User: The target is the CID domain-containing protein from Macrostomum lignano, and the binder is a nanobody.
Target sequence: MRMNALACLEQLMDRLDKMTILEDLLPFLLDISFSDPDIYMAVINIYKRMLTDKKFGLTYNVIATKVLPHLIPYTVNPNLRRDDFRCVMETLNAMWSRLETGRAAQMKLEDADGNDSMDEYE
Starting nanobody, numbered straight along the chain: QVQLVESGGGLVQAGGSLRLSCAASGFTVAYNSMRWYRQAPGKEREWVAAIEGPEGGTYYADSVKGRFTISRDNAKNTVYLQMNSLKPEDTAVYYCNVEYLRNPGDLRYYWGQGTQVTVSA

Backbone model:
Amino acid sequence: MRMNALACLEQLMDRLDKMTILEDLLPFLLDISFSDPDIYMAVINIYKRMLTDKKFGLTYNVIATKVLPHLIPYTVNPNLRRDDFRCVMETLNAMWSRLETGRAAQMKLEDADGNDSMDEYE
Amino acid sequence: QVQLVESGGGLVQAGGSLRLSCAASGFTVAYNSMRWYRQAPGKEREWVAAIEGPEGGTYYADSVKGRFTISRDNAKNTVYLQMNSLKPEDTAVYYCNVEYLRNPGDLRYYWGQGTQVTVSA
């Protein structure tokens, strides 16, 4: 049943206003066990759509503490096909980029609040 | 102690404007993702707007784009929702929400008690 729910969700991504609240969508995705590559890729594709559409977007705290730890172990599974692995790595790299941008912005604000003027940081 | 207190709700005629405030204590608004939700009677709570953490990017539900603006005043530790061109469909209790990372692995969501907005035809 979980695969049918994922396929349904992916088809409704354009209408996520009701489905992408913090207490429903993310906990559902984070509770999924990756029993085979098809389930893993379905979850990756949902995250890819969420990264592209920022209205319910993945914050860098959620990415770093919940999403990446859940997704990374399966990347070394030999059952991932080469095209799927490429898609996975593109998605994870986009997540890393968002994490880097968010931490850099926070460090800049912390420097302005605390002590010295901040040198430019990417 | 993390707390969120909404204010600024009230009764307004269609086409009017209101500004909601969410005063935060126990954490820094500038470092955290802040969101507005609303719930009309008999309906599920729905997301309205967000301002993402230190980056400060703003995002809106399709139903309010162009009419509502989320903003923050980091010096006052307060988030605002400017609501223009209000419609009867905007009638709801409006809630402020924060995503707060207490420790790595301890991500929590806090909610205010809400402020009522009523838009008369």
The structures are models, and every effect on binding comes from a structure prediction model's scoring of the interface, not from a measurement. The first mutant is p.Glu52Arg/p.Asn97Val, one swap in CDR2 and one in CDR3. How does it compare with the starting design?

Reply: It is expected to be a far weaker binder, so the starting design remains the best design so far. Before the swaps, the binder's Glu52 only grazes the target's Gly57 and Thr59, and Asn97 has no lasting contact. Afterwards the model can't settle on a placement. Those slight contacts don't explain so large a drop. One possibility is that Arg52 brings positive charge towards a region containing the target's Lys54 and Lys55, but the pair can't be separated.

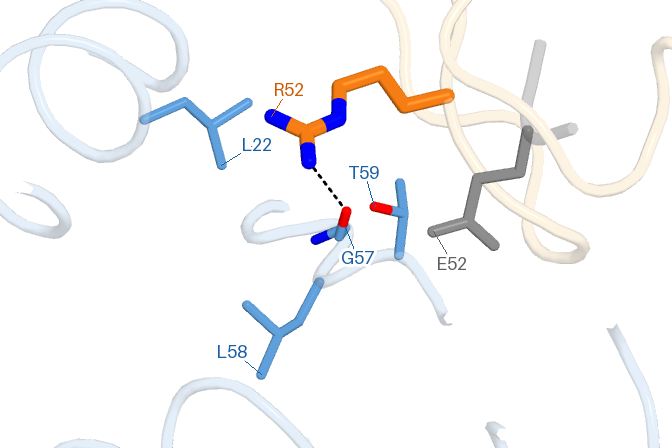
Close-up of p.Glu52Arg, with the old side chain gray, the new one orange and the target's Leu22, Gly57, Leu58 and Thr59 blue. Each close-up shows one of several predicted models, with close polar atoms joined by dashes; some don't hold up in repeat predictions, and the text doesn't count them.

User: Next is a single swap in CDR3 of the same design, p.Glu99Ile. What happens?

Reply: Predicted affinity is much lower, and the swap is dropped. In the starting design, the binder's Glu99 lies against the target's Thr59 and hydrogen-bonds to it. With Ile99, no reliable placement is found. Since this is the only change, the loss belongs to it. The likely reason is that a charged, polar side chain has given way to a greasy one beside a polar threonine.

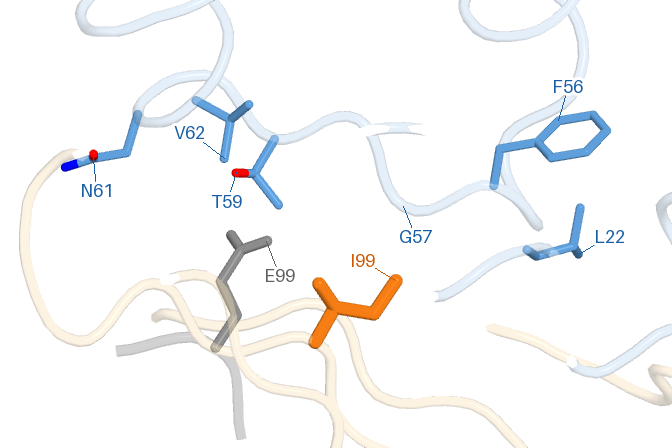
Close-up of p.Glu99Ile, with the target's Leu22, Phe56, Gly57, Thr59, Asn61 and Val62.

User: What about p.Pro54Ala/p.Gly105Ser, which changes the tip of CDR2 and a glycine in CDR3?

Reply: This mutant is expected to be a stronger binder, and it becomes the best design so far. Pro54 sits against the target's Tyr60, Ala105 and Gln106; Ala54 keeps the last two and trades Tyr60 for Leu109. Position 105 touches the target only lightly, near Thr65 and Lys66 as glycine and near Lys66 alone as serine. The whole binder shifts a little, and its Glu55 gives up a contact with Thr101. Perhaps the small alanine lets CDR2 sit better against the helix, but the two swaps came together and share the credit.

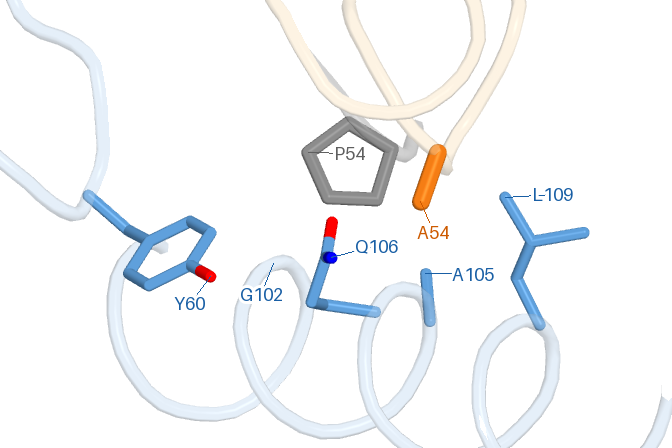
Close-up of p.Pro54Ala, with the target's Tyr60, Gly102, Ala105, Gln106 and Leu109.

User: Keeping Ala54 and Ser105, p.Ala30Arg now goes into CDR1. Does it matter?

Reply: Yes, predicted binding is improved, and Arg30 is carried forward. Ala30 hardly reaches the target's Leu109. Arg30 lies along Leu109 and forms a salt bridge with Asp113, a natural match of opposite charges. Elsewhere, the binder's Tyr37 gains a hydrogen bond to the backbone of the target's Thr20 and a contact with Ile21, while the backbone of Trp47 also hydrogen-bonds to Thr20.

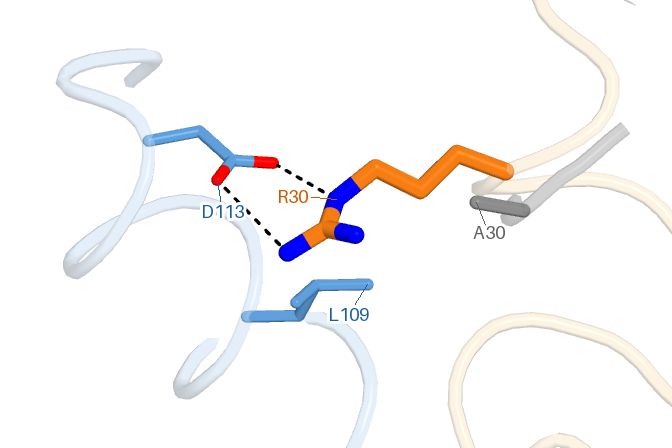
Close-up of p.Ala30Arg, with the target's Leu109 and Asp113.

User: Then p.Tyr59His/p.Tyr109Trp, which exchanges one aromatic ring for another in both CDR2 and CDR3?

Reply: It is predicted to bind far more weakly, so both tyrosines stay. Tyr59 covers the target's Lys54, and Tyr109 rests on Glu23. With the new rings the model has no trustworthy placement to offer. Histidine is smaller than tyrosine and tryptophan is bulkier, so either could spoil the fit, and nothing here tells them apart.

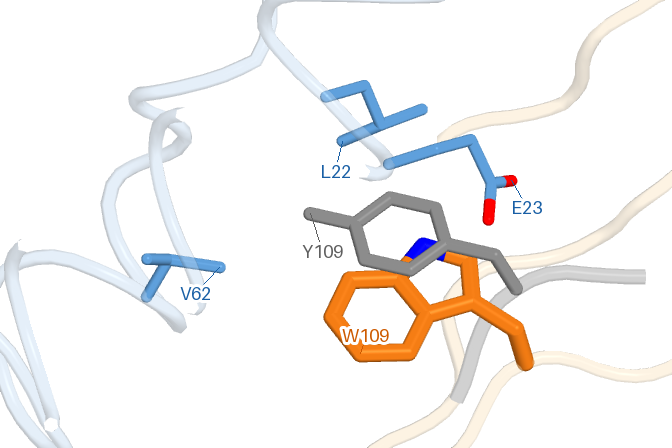
Close-up of p.Tyr109Trp, with the target's Leu22, Glu23 and Val62.

User: How about larger side chains at two contact points, p.Ala54Gln in CDR2 and p.Leu101Phe in CDR3?

Reply: Predicted affinity falls sharply, and the best design so far is unchanged. In that design, Ala54 nestles against the target's Ala105, Gln106 and Leu109, while Leu101 sits on Asn61. The mutant's position on the target becomes uncertain. Crowding by one or both bigger side chains is a reasonable guess, though the model doesn't show which.

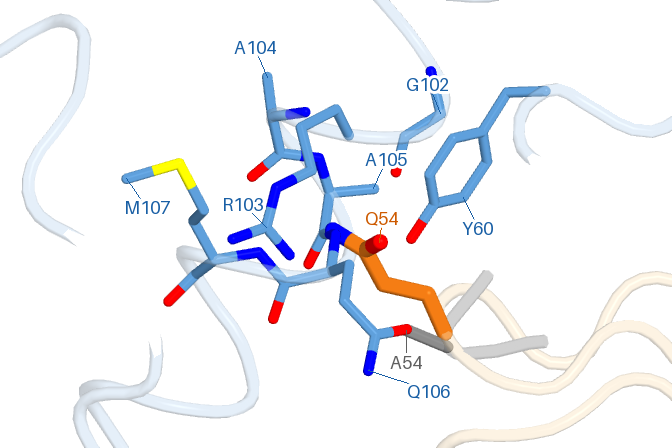
Close-up of p.Ala54Gln, laid onto the earlier design's placement, with the target's Tyr60, Gly102, Arg103, Ala104, Ala105, Gln106 and Met107.

User: And p.Glu99Phe/p.Pro104Leu, both in CDR3?

Reply: This is another mutant expected to be a much weaker binder, and it is set aside. In the best design so far, Glu99 hydrogen-bonds to both Thr59 and Asn61 of the target, whereas Pro104 merely brushes Thr65. The model loses confidence in where the mutant sits. Phe99 has neither the charge nor the polarity of glutamate, which fits the earlier result with Ile99, although Leu104 may contribute.

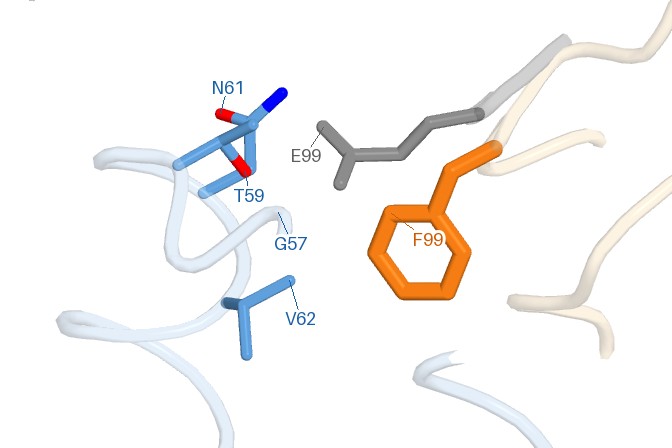
Close-up of p.Glu99Phe, laid onto the earlier design's placement, with the target's Gly57, Thr59, Asn61 and Val62.

User: What if charge replaces two tyrosines, with p.Tyr31Asp in CDR1 and p.Tyr59Arg in CDR2?

Reply: Predicted binding is greatly reduced, so neither swap is kept. Tyr31 lies against the target's Gln106, Leu109 and Glu110 and hydrogen-bonds to Asp113; Tyr59 covers Lys54. The mutant has no dependable placement. Both new charges probably face their own kind: Asp31 would be near acidic Glu110 and Asp113, and Arg59 near Lys54.

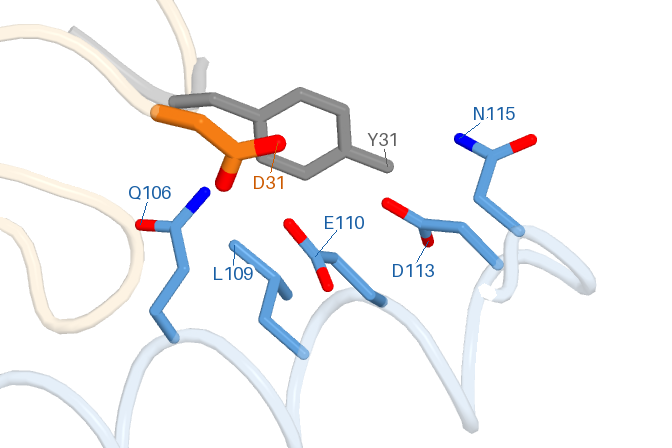
Close-up of p.Tyr31Asp, laid onto the earlier design's placement, with the target's Gln106, Leu109, Glu110, Asp113 and Asn115.

User: Now a single swap in CDR1, p.Ser33Glu. Stronger or weaker?

Reply: Neither: predicted affinity is about the same, and Ser33 stays in the best design so far. Ser33 lightly touches the target's Thr59, and Glu33 rests on it more firmly. Around it, the binder's Glu55 gains a salt bridge with Lys54, and the backbone of Arg45 gains a hydrogen bond to Thr20. In exchange, Arg30 loses some contact with Asp113, and Tyr37 loses its contacts with Thr20 and Ile21. The gains and losses may roughly cancel.

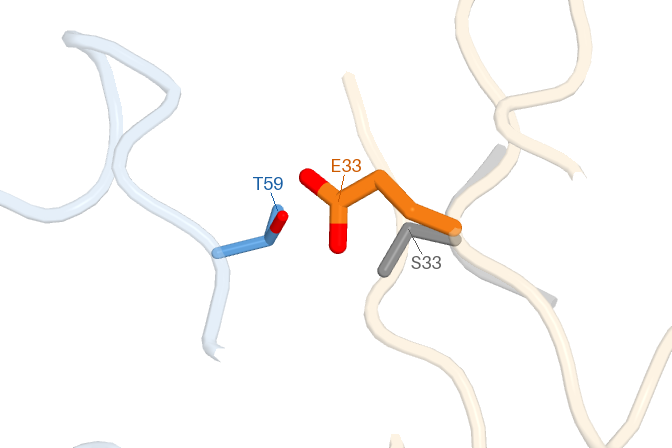
Close-up of p.Ser33Glu, with the target's Thr59.

User: Next, p.Tyr31Thr/p.Tyr109Phe, in CDR1 and CDR3?

Reply: It is expected to be a far weaker binder, and the best design so far holds. Thr31 still meets the target's Gln106 and Leu109 but loses Glu110 and the hydrogen bond to Asp113. Phe109 moves from Glu23 to Leu22. Glu55 gains a salt bridge with Lys54, yet Arg30 loses contact with Asp113, and Tyr37 again lets go of Thr20 and Ile21. The smaller threonine probably covers too little of the helix, but Phe109 could share the blame.

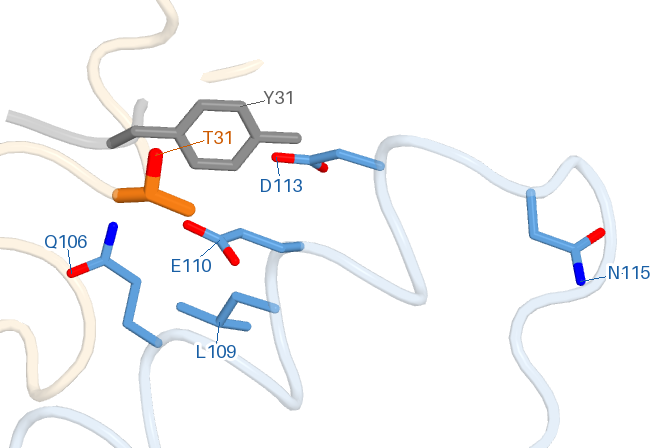
Close-up of p.Tyr31Thr, with the target's Gln106, Leu109, Glu110, Asp113 and Asn115.

User: And p.Leu101Ala/p.Tyr109Phe, two swaps in CDR3?

Reply: Predicted affinity is again much lower, and both swaps are discarded. Leu101 rests on the target's Asn61, and Tyr109 on Glu23; for the mutant, the model commits to no arrangement. Alanine is much smaller than leucine and may leave a gap at Asn61, while Phe109 lacks tyrosine's hydroxyl. Their effects can't be told apart.

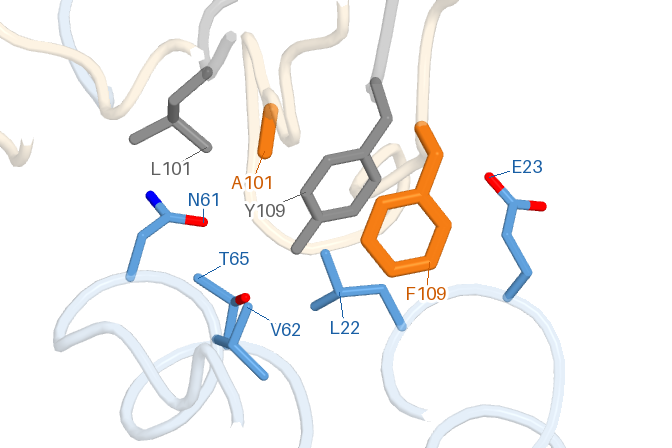
Close-up of p.Leu101Ala/p.Tyr109Phe, with the target's Leu22, Glu23, Asn61, Val62 and Thr65.

User: What does p.Arg30Tyr/p.Asn97Pro do, in CDR1 and CDR3?

Reply: The prediction is a large loss of binding, so Arg30 and Asn97 stay. Arg30 holds the target's Leu109 and its salt bridge with Asp113, and Asn97 just skims Glu23. The mutant can't be placed with confidence. Neutral Tyr30 can't form that salt bridge, which may account for part of the drop, while Pro97 could also stiffen the loop.

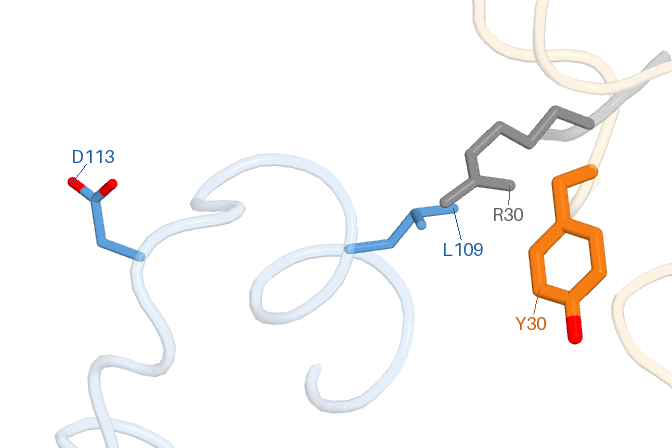
Close-up of p.Arg30Tyr, with the target's Leu109 and Asp113.

User: Then p.Tyr31Met in CDR1 with p.Glu99Asp in CDR3?

Reply: This mutant is expected to bind much more weakly, and it isn't adopted. Tyr31 offers the target's helix both a broad surface and a hydrogen bond to Asp113; Glu99 hydrogen-bonds to Thr59 and Asn61. No firm placement survives the swaps. Methionine has no hydroxyl, and aspartate keeps the charge on a shorter side chain, so either change could hurt.

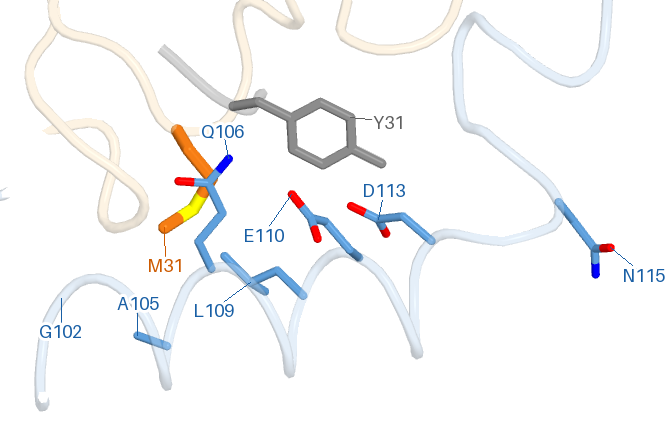
Close-up of p.Tyr31Met, with the target's Gly102, Ala105, Gln106, Leu109, Glu110, Asp113 and Asn115.

User: Glu33 returns, this time with a second CDR1 swap: p.Ser33Glu/p.Arg35Ala. Does the partner change anything?

Reply: It seems to: predicted binding is improved, and this becomes the best design so far. Glu33 now forms a salt bridge with the target's Lys18, which it doesn't do when swapped in alone. Arg35 had only skimmed Gly57 and Thr59, and Ala35 makes no lasting contact. The binder shifts, Tyr37 moves from Thr20 and Ile21 to Met19, and the backbone of Trp47 hydrogen-bonds to Asp17. There are costs: Arg30 touches Asp113 less, and the binder's Glu46 comes near Asp17, another negative charge. Removing the bulky, positive Arg35 may free Glu33 to reach Lys18, but Ala35 is never tested alone.

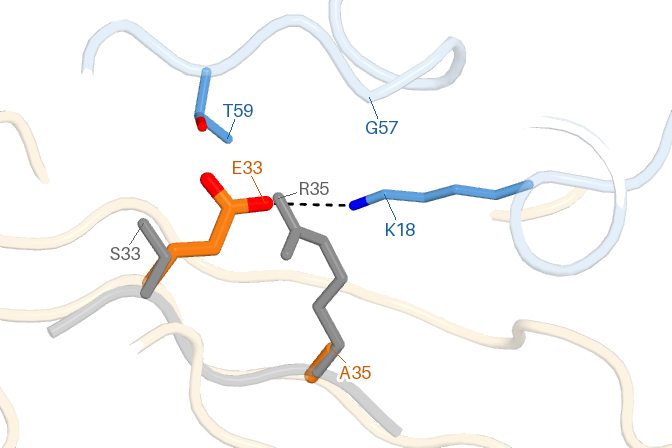
Close-up of p.Ser33Glu/p.Arg35Ala, with the target's Lys18, Gly57 and Thr59.

User: On that design, what about p.Glu33Asp/p.Ala54Pro, in CDR1 and CDR2?

Reply: Predicted affinity drops a great deal, so Glu33 and Ala54 remain. Asp33 loses the salt bridge with the target's Lys18 and only lightly touches Thr59. Pro54 keeps Ala105 and Gln106 but loses Leu109. Nearby, Glu55 lets go of Gly102, and Tyr59 of Lys55. Aspartate is probably too short to hold Lys18, though Pro54 may matter as much.

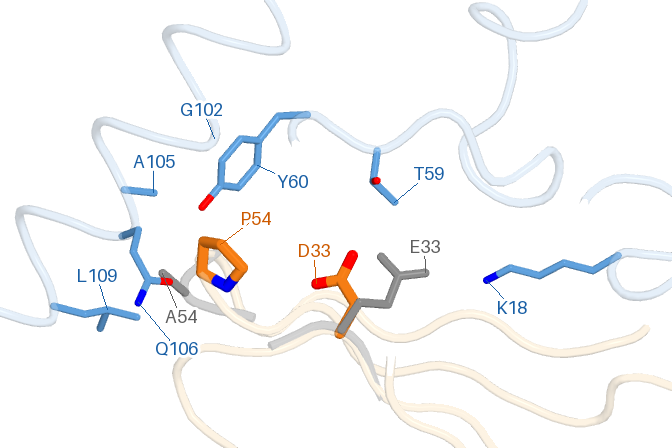
Close-up of p.Glu33Asp/p.Ala54Pro, with the target's Lys18, Thr59, Tyr60, Gly102, Ala105, Gln106 and Leu109.

User: And p.Glu99Tyr, alone in CDR3?

Reply: It is expected to be a far weaker binder, and Glu99 stays. Glutamate's hydrogen bonds to the target's Thr59 and Asn61 are no longer assured, because the model finds no convincing placement. Tyrosine is polar at its tip but bulky and neutral, so it is probably a poor stand-in for a slim, charged side chain.

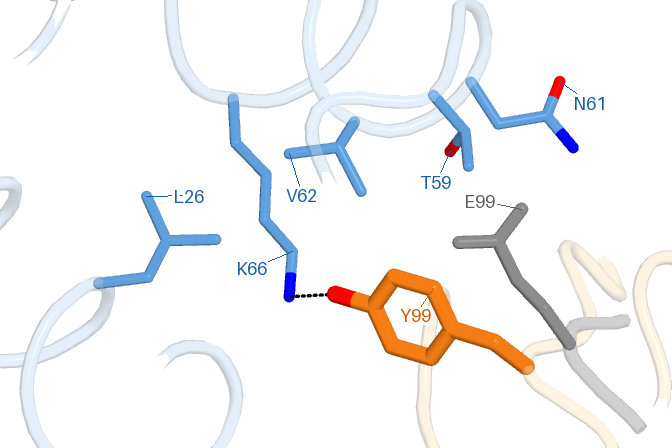
Close-up of p.Glu99Tyr, with the target's Leu26, Thr59, Asn61, Val62 and Lys66.

User: Which design is the overall best, and what does it teach about this target?

Reply: The best is the one carrying Arg30, Glu33, Ala35, Ala54 and Ser105, and it is predicted to bind far more strongly than the starting design.
Final nanobody: QVQLVESGGGLVQAGGSLRLSCAASGFTVRYNEMAWYRQAPGKEREWVAAIEGAEGGTYYADSVKGRFTISRDNAKNTVYLQMNSLKPEDTAVYYCNVEYLRNPSDLRYYWGQGTQVTVSA

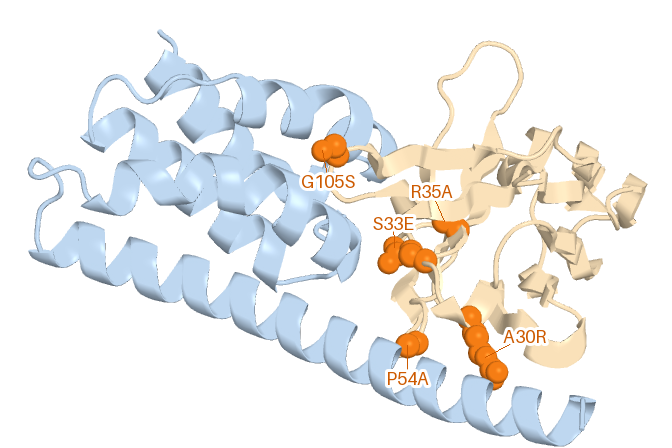
The whole final complex, with the target pale blue, the binder pale orange and the side chains that differ from the start as orange spheres.

The predictions favor a binder that matches the target's charges and fits closely between them. In CDR1, position 30 wants a long positive side chain for Asp113; arginine's gain over alanine is the clearest single-swap improvement. Position 31 suits tyrosine, which covers Gln106, Leu109 and Glu110 and hydrogen-bonds to Asp113. Aspartate, threonine and methionine all did far worse there, though always with a second swap. Position 33 favors glutamate for Lys18, but only alongside Ala35.

In CDR2, a small alanine at 54 looks best against Ala105, Gln106 and Leu109, though proline and glutamine were only compared in pairs. Tyr59 covers Lys54 and Lys55, and in the final model Glu52 and Glu55 both form salt bridges with Lys54, so added positive charge here is a risk.

In CDR3, Glu99 is the firmest requirement: isoleucine and tyrosine each fail in the predictions on their own, and phenylalanine and aspartate do so in pairs. Leu101 seems to need its middling size beside Asn61, and Leu107, never varied, covers Asn61, Val62 and Lys66. Avoid greasy or bulky replacements for Glu99, negative charge facing Glu110 and Asp113, and casual changes to Tyr109, whose swaps all came in losing pairs.